Student: What is the target, and where does the nanobody sit?

Tutor: It is a DUF4864 domain-containing protein from Rhodobacterales. The site spans helices, loops and a strand, mixing hydrophobic and charged residues. All structures and binding effects here are computed estimates, which experiments would have to confirm.

Student: Here is the target: MFRPMIAAMLFLAGLSFSHPARADDPAAIEAVILSQIDAFRADDFDTAFTFASPNIRRIFRTPDRFGQMVREGYPMVWRPASVQFAPLIEAPDGWVQRVLFTDADGRLHIARYQMIRDGGAWRIDGVALERDAQQGV

Here is the starting nanobody: QVQLVESGGGLVQVGGSLRLSCVVSGSFADYYAMGWYRQAPGKRREMVADIYSDGTTNYAGSVKGRFTISRDNAKKTSYLQMNNVKPEDTGVYYCRLRTYFSYWGQGTQVTVSS

This is the structural model for those sequences.
């Protein structure tokens, strides 16, 4: 399907564009989320915290507080049985990656990961669970 | 299961004042930020103000100096004091709670009339 995505890499010299998602951004975003989940599985909250945005780091200030929140409140993210990605989308509040988690009991949880670019790297700015999806768009 | 309930919306005259409240109930992390967002018809939802547990605040440029966000941690409540309101402040105002996980209220209408 024709989509006028303007990538940072110019296949023809001289094109100017606003800042849409680049062609490699979906894979980079998925890699960040999977790396954090791998760190959760290893209880490596120092590493897991590095994937969080500056805003999230300001809220928790330490990896230990961050890790405690995840373990106590979000076992489907801490110890998922499976992880699947839906297509990356641009939503009114920025770039959103939906992730489908299966927990240890086999229940499906859908999470919306809000993604931001911090310098040259993608970071996770927050997560919203769609089971409680009375959220406005 | 976290629930956010906004109140205090309504009709206000240009130049007037209004105070919004958001009460949070349920079980959530000890460290969180609270915020207010708004959406005018046909427009994107935009940040208005945020306040962190250490008292740090951020404001959208369009409301800085006119709106003040505050919080009462004991009551799990955030307040948005809206002073000198303008027609462009009209919209649905949503409360947001942020841990790593994010929660939204259902919104309260603010209408600024001349």
């Amino acid at each position: 399907m024709f989509r006028p995505m303007i990538a940072a890499m110019l296949f023809l010299a001289g094109l100017s564009f606003s800042h849409p998602a680049r062609a490699d951004d979906p894979a980079a975003i998925e890699a960040v989320i999977l790396s954090q989940i791998d760190a959760f599985r290893a209880d490596d909250f120092d590493t897991a915290f590095t994937f969080a945005s500056p805003n999230i780091r300001r809220i928790f200030r330490t990896p230990d507080r961050f890790g405690q929140m995840v373990r106590e409140g979000y076992p489907m993210v801490w110890r998922p049985a499976s992880v699947q990605f839906a297509p990356l989308i641009e939503a009114p509040d920025g770039w959103v990656q939906r992730v489908l988690f299966t927990d240890a009991d086999g229940r499906l949880h859908i999470a919306r990961y809000q993604m931001i670019r911090d310098g040259g790297a993608w970071r996770i700015d927050g997560v919203a669970l769609e089971r409680d999806a009375q959220q406005g768009v | 299961q976290v629930q956010l309930v906004e109140s205090g919306g309504g009709l206000v005259q240009v130049g007037g004042s209004l105070r919004l409240s958001c009460v949070v109930s349920g079980s959530f992390a000890d460290y969180y930020a609270m915020g207010w967002y708004r959406q005018a018809p046909g427009k994107r939802r935009e940040m208005v103000a945020d306040i962190y547990s250490d008292g740090t605040t951020n404001y959208a440029g369009s409301v800085k100096g006119r709106f003040t966000i505050s919080r009462d941690n004991a009551k799990k409540t955030s307040y948005l004091q809206m002073n000198n309101v303008k027609p462009e402040d009209t919209g649905v105002y949503y409360c947001r709670l942020r841990t790593y996980f994010s929660y939204w209220g259902q919104g309260t209408q603010v209408t600024v009339s001349s």

Numbering runs sequentially along each chain. Is R98K/F101G predicted to weaken or strengthen binding?

Tutor: Strengthen, so this design becomes the incumbent, the best so far, on which further substitutions build. In CDR3, Lys98 gives up arginine's salt bridge to target Asp125, keeps the backbone hydrogen bond and meets target Ile59. Gly101 sheds phenylalanine's hydrophobic contacts, while binder Tyr100 gains target Tyr74. Removing bulk may let the loop settle, though neither substitution is tested alone.

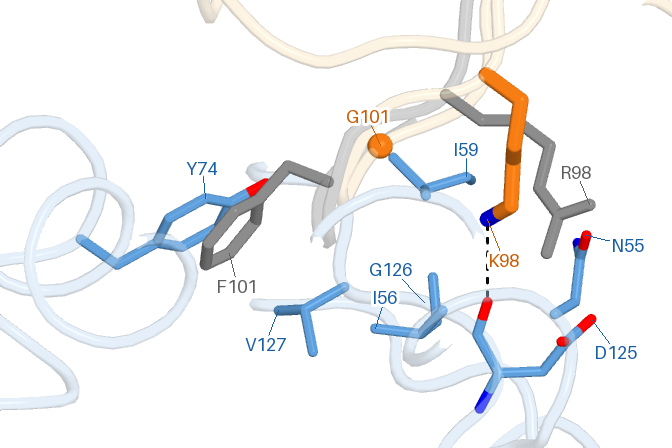
R98K/F101G near target Ile59, Tyr74 and Asp125, with old side chains gray, new ones orange and target residues blue. The close-ups each come from a single predicted structure, whose polar contacts are dashed; some don't hold up in repeat predictions, and the text doesn't count them.

Student: Describe how Y31N/T99I is expected to bind compared with the incumbent.

Tutor: Much more weakly, with no reliable pose. In CDR1, Tyr31 lies against target Ile59, Phe60 and Arg65, a surface asparagine is probably too small to cover. Thr99 in CDR3 only grazes the target, so its part is unclear.

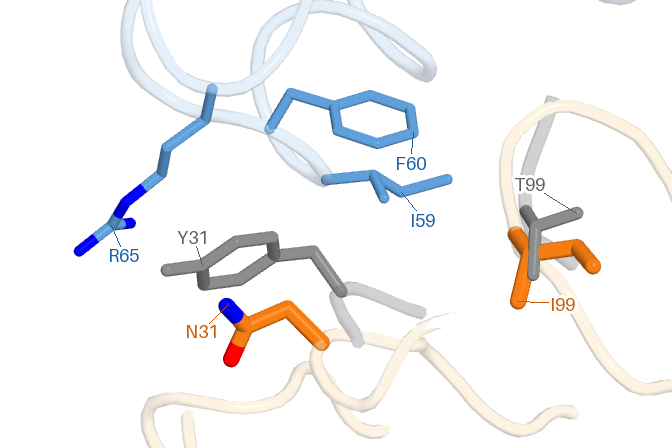
Y31N/T99I overlaid on the incumbent's pose, near target Ile59, Phe60 and Arg65.

Student: Could Y31G/T99S/Y100E cost the binder some grip?

Tutor: Yes, the predicted grip loosens sharply, and no placement is convincing. Tyr100 fills a pocket lined by target Ile56, Phe66, Met69 and Tyr74, and hydrogen-bonds to target Gln36. Burying glutamate's charge there is probably costly, and Gly31 removes another ring.

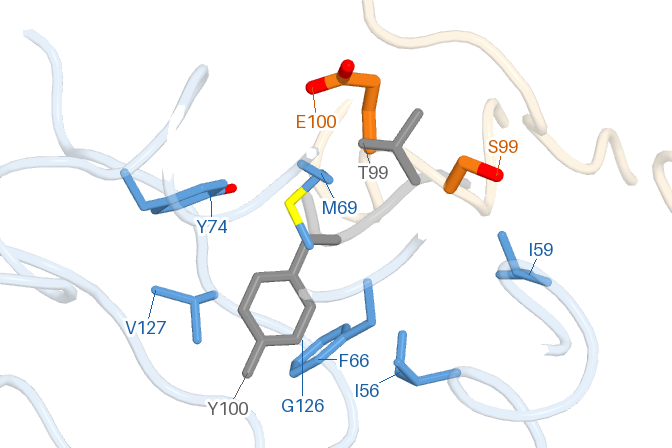
Y100E and T99S overlaid on the incumbent's pose, near target Phe66, Met69 and Tyr74.

Student: If we make D54W/K98V, do we lose affinity?

Tutor: Yes, predicted affinity falls steeply. Asp54 in CDR2 forms a salt bridge with target Arg61, and Lys98 hydrogen-bonds to target Asp125's backbone. Neither replacement can keep its link. The binder docks differently, with Trp54 on target Gly126 and Val127, and Val98 just brushing target Met69.

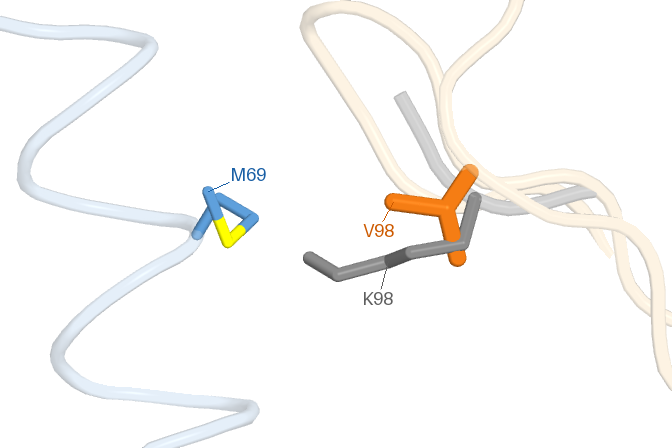
K98V near target Met69, with the old binder overlaid on the new pose.

Student: Does Y31P/T56I weaken or strengthen modelled binding?

Tutor: It weakens it. Tyr31's packing disappears, as does the hydrogen bond from CDR2's Thr56 to target Arg58, which isoleucine cannot make. The pose changes, and neither new residue holds a lasting contact.

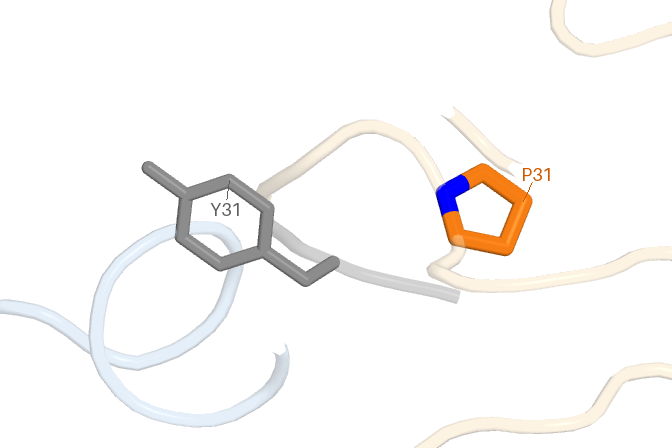
Y31P with the old binder overlaid on the new pose, and no target residue close enough to draw.

Student: How should Y32P/A33L/Y100W compare with the incumbent?

Tutor: It is predicted to bind more tightly, and takes over. Pro32 in CDR1 rests on target Ile59 and Phe60, where tyrosine only skimmed Ile59; Leu33 keeps alanine's contact with Ile59. Trp100 loses the bond to target Gln36 but reaches target Phe40, Val70 and Val77. As the pose shifts, binder Asp30 pairs with target Arg65, which binder Tyr31 releases. Better hydrophobic fit may explain the combined gain.

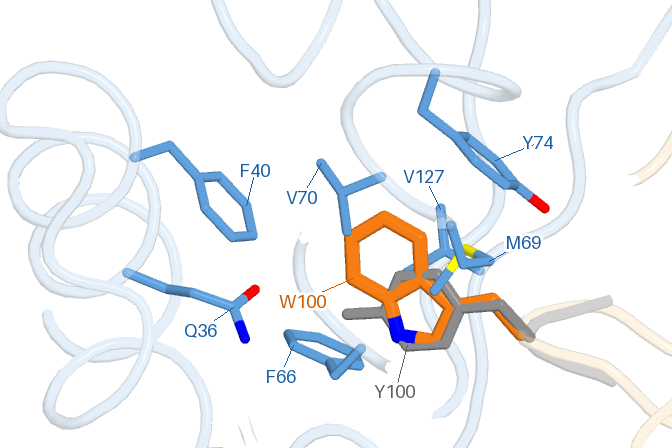
Y100W near target Gln36, Phe40, Phe66 and Val70.

Student: Could D54Y/G101N loosen the grip?

Tutor: Yes, greatly, in the prediction. Tyr54 loses the salt bridge to target Arg61 and finds no partner. Asn101 touches target Ala128 but drops glycine's backbone hydrogen bond with target Val127, perhaps because that pairing needs glycine's flexibility or small size.

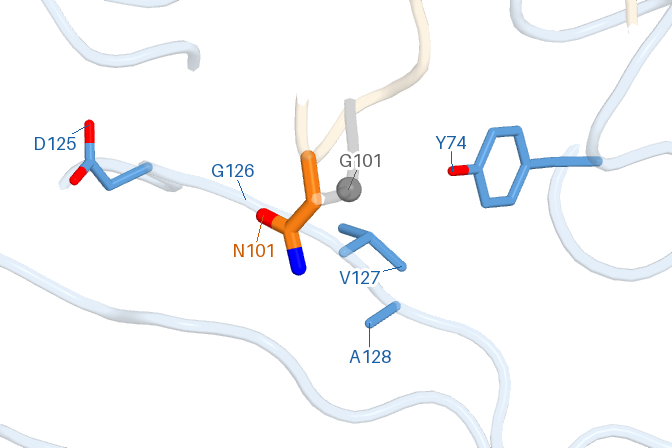
G101N near target Val127 and Ala128.

Student: Do we lose affinity with Y52D/W100M?

Tutor: Yes, a large loss is predicted. In CDR2, Asp52 trades tyrosine's hydrogen bond to target Arg58 for a salt bridge, but leaves target Ile59. Met100 misses target Phe40, Phe66, Val70 and Val77, suggesting that a slim chain fills the pocket less well than a ring.

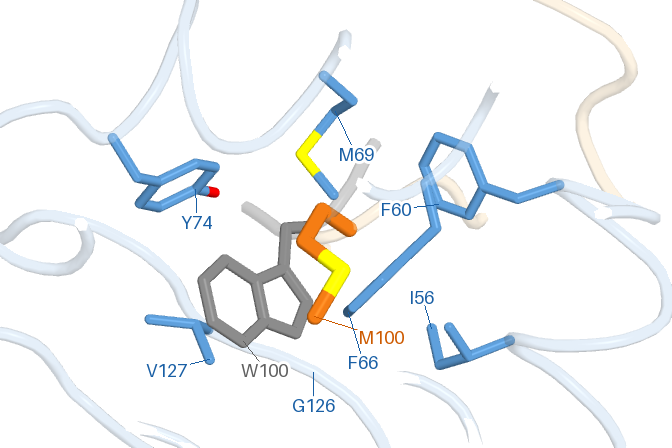
W100M near target Phe60, Phe66 and Met69.

Student: Is W100Y/Y103L expected to weaken or strengthen binding?

Tutor: Strengthen, and both substitutions carry forward. Tyr100 reaches fewer hydrophobic residues than tryptophan, but its hydroxyl restores the bond to target Gln36. Leu103 in CDR3 abandons tyrosine's contact with target Asp132. The shifted pose brings binder Val2 and Ser27 to target Glu72, and binder Phe28 to target Arg65, which may contribute.

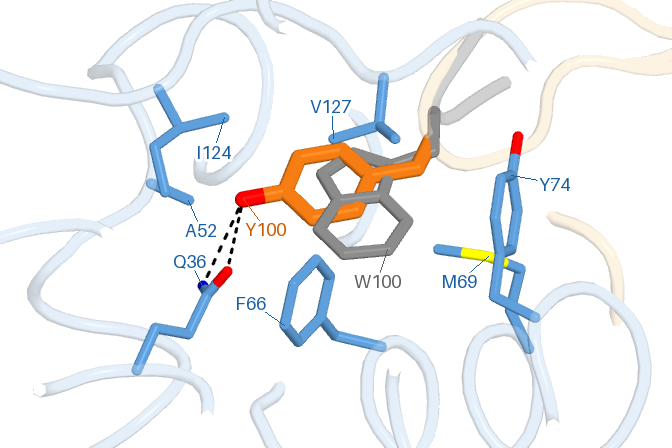
W100Y near target Gln36, Phe66 and Tyr74.

Student: Describe how Y31D/Y100W compares with this incumbent.

Tutor: Its computed binding is weaker. Asp31 gains salt bridges to target Arg61 and Arg65, but forfeits tyrosine's packing on target Met69 and hydrogen bond to target Glu72. Trp100 loses target Gln36, and the new contacts of binder Val2, Ser27 and Phe28 vanish. Added charge pairs apparently don't compensate.

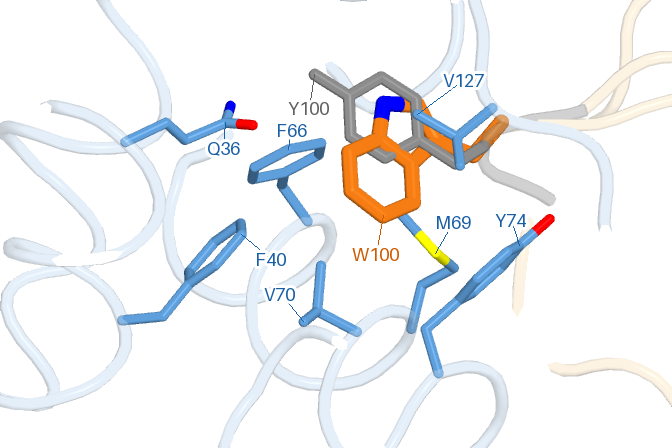
Y100W near target Gln36, Phe40 and Met69.

Student: Could P32Y/N58D/Y100W cost some grip?

Tutor: Yes, the modelled grip is far looser. Tyr32 loses proline's hold on target Ile59, Phe60 and Arg65. Trp100 fills the pocket, but those Val2, Ser27 and Phe28 contacts go again. Binder position 58, in CDR2, makes no stable contact before or after.

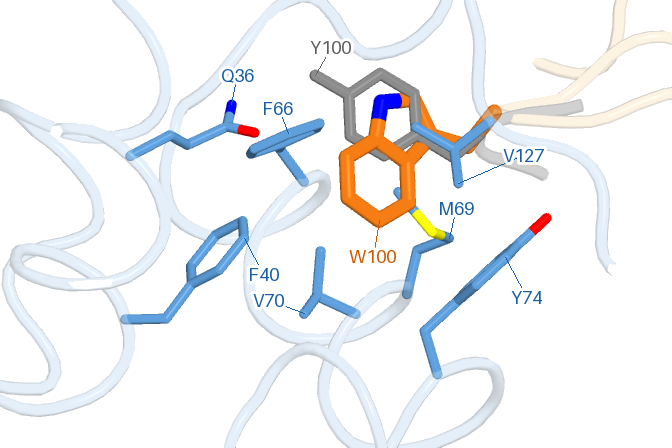
Y100W near target Phe66, Val70 and Tyr74.

Student: If we make only P32Y/Y100W, do we lose affinity?

Tutor: Yes, predicted affinity falls, though less. Tyr32 merely grazes target Ile59, and the same three contacts disappear, while binder Tyr31 picks up target Phe60 and Arg65. The comparison suggests N58D does harm in this setting, although it has no direct contact to explain why.

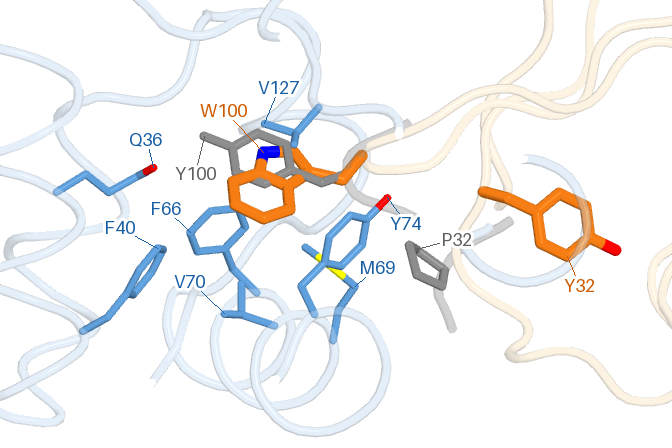
Y100W and P32Y, with target Gln36, Phe66 and Met69.

Student: Does Y31F/Y100N weaken or strengthen binding?

Tutor: It is predicted to weaken it severely, leaving no dependable pose. Phe31 lacks the hydroxyl for bonding to target Glu72, and small, polar Asn100 probably leaves the pocket underfilled.

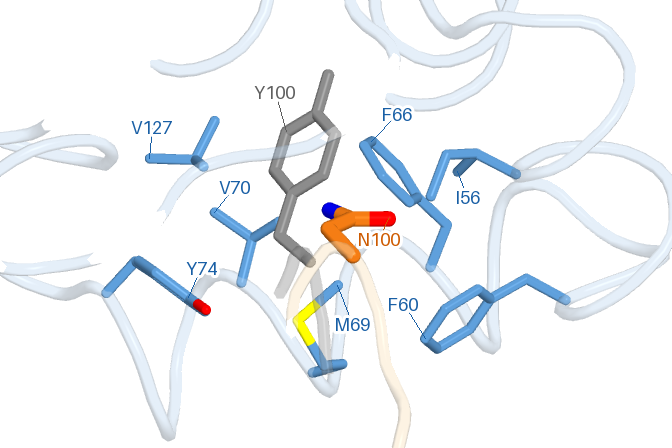
Y100N overlaid on the incumbent's pose, near target Phe66, Met69 and Tyr74.

Student: How does F28R/D30Q/P32W compare with the incumbent?

Tutor: Its expected binding is much weaker, and its placement uncertain. In CDR1, Phe28 rests on target Arg65, Gln68 and Met69, and Asp30 pairs with that arginine. Arg28 may repel it, Gln30 removes the opposing charge, and Trp32 may crowd proline's spot.

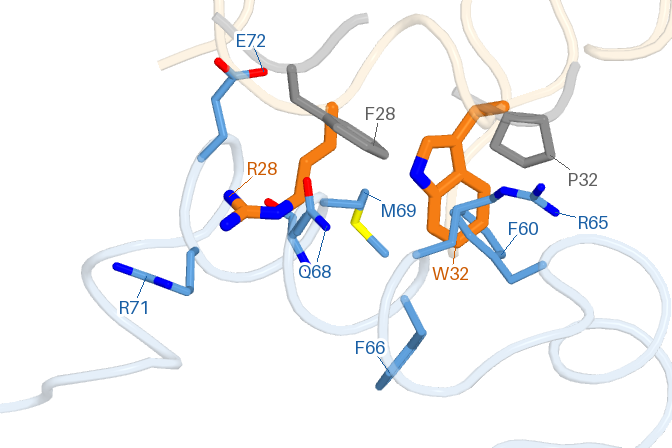
F28R and P32W overlaid on the incumbent's pose, near target Phe60, Arg65 and Met69.

Student: Could G26K/Y31T/Y52W loosen the grip?

Tutor: Yes, the predicted grip drops heavily, with no trustworthy pose. Gly26 in CDR1 and Tyr52 only brush target Glu72 and Arg58, respectively, and larger residues may not fit. Thr31 probably cannot span target Met69 and Glu72 as tyrosine does.

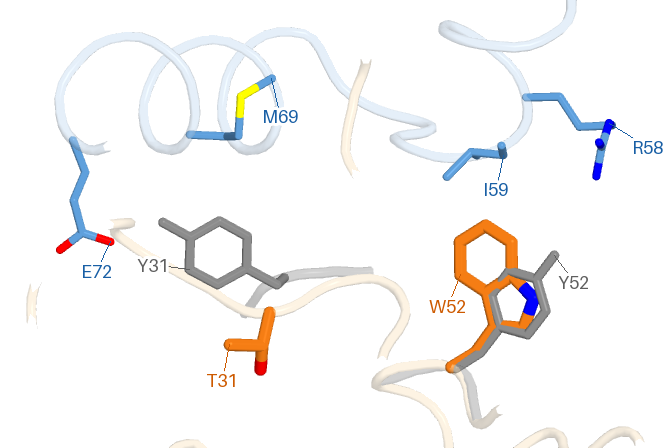
Y52W and Y31T overlaid on the incumbent's pose, near target Arg58, Met69 and Glu72.

Student: Which design is best overall?

Tutor: The one carrying Y32P/A33L/R98K/F101G/Y103L, with tyrosine back at 100. It is predicted to bind far better than the start, with a confidently modelled interface.

Its sequence is: QVQLVESGGGLVQVGGSLRLSCVVSGSFADYPLMGWYRQAPGKRREMVADIYSDGTTNYAGSVKGRFTISRDNAKKTSYLQMNNVKPEDTGVYYCRLKTYGSLWGQGTQVTVSS

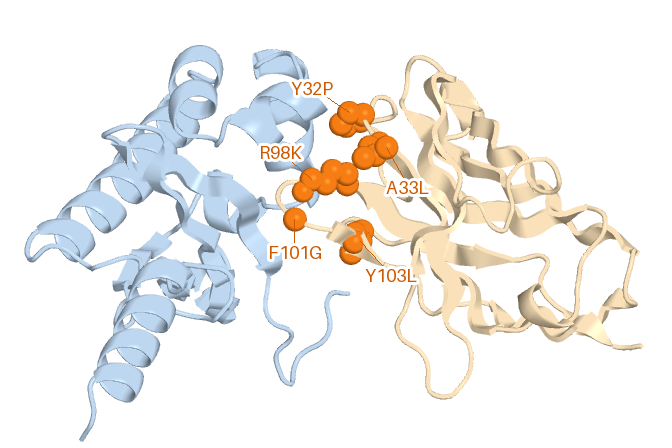
The final complex, with the target pale blue, the binder pale orange and side chains that differ from the start as orange spheres.

Student: What does this target want from a binder?

Tutor: The predictions favor an aromatic ring at binder position 100, filling the pocket around target Phe66, Met69 and Tyr74. Tryptophan can fit, but the best design's tyrosine also bonds to target Gln36. Beside it, Gly101 pairs with target Val127's backbone.

In CDR1, they favor compact Pro32 against target Ile59 and Phe60, and aromatic Phe28 and Tyr31 over target Met69. Acidic Asp30 and Asp54 on the binder meet target Arg65 and Arg61.

They disfavor charged, small polar or slim residues at 100, large aromatics at 32 or 54, and replacing Tyr31. Because substitutions come in groups, these single-position preferences remain inferences.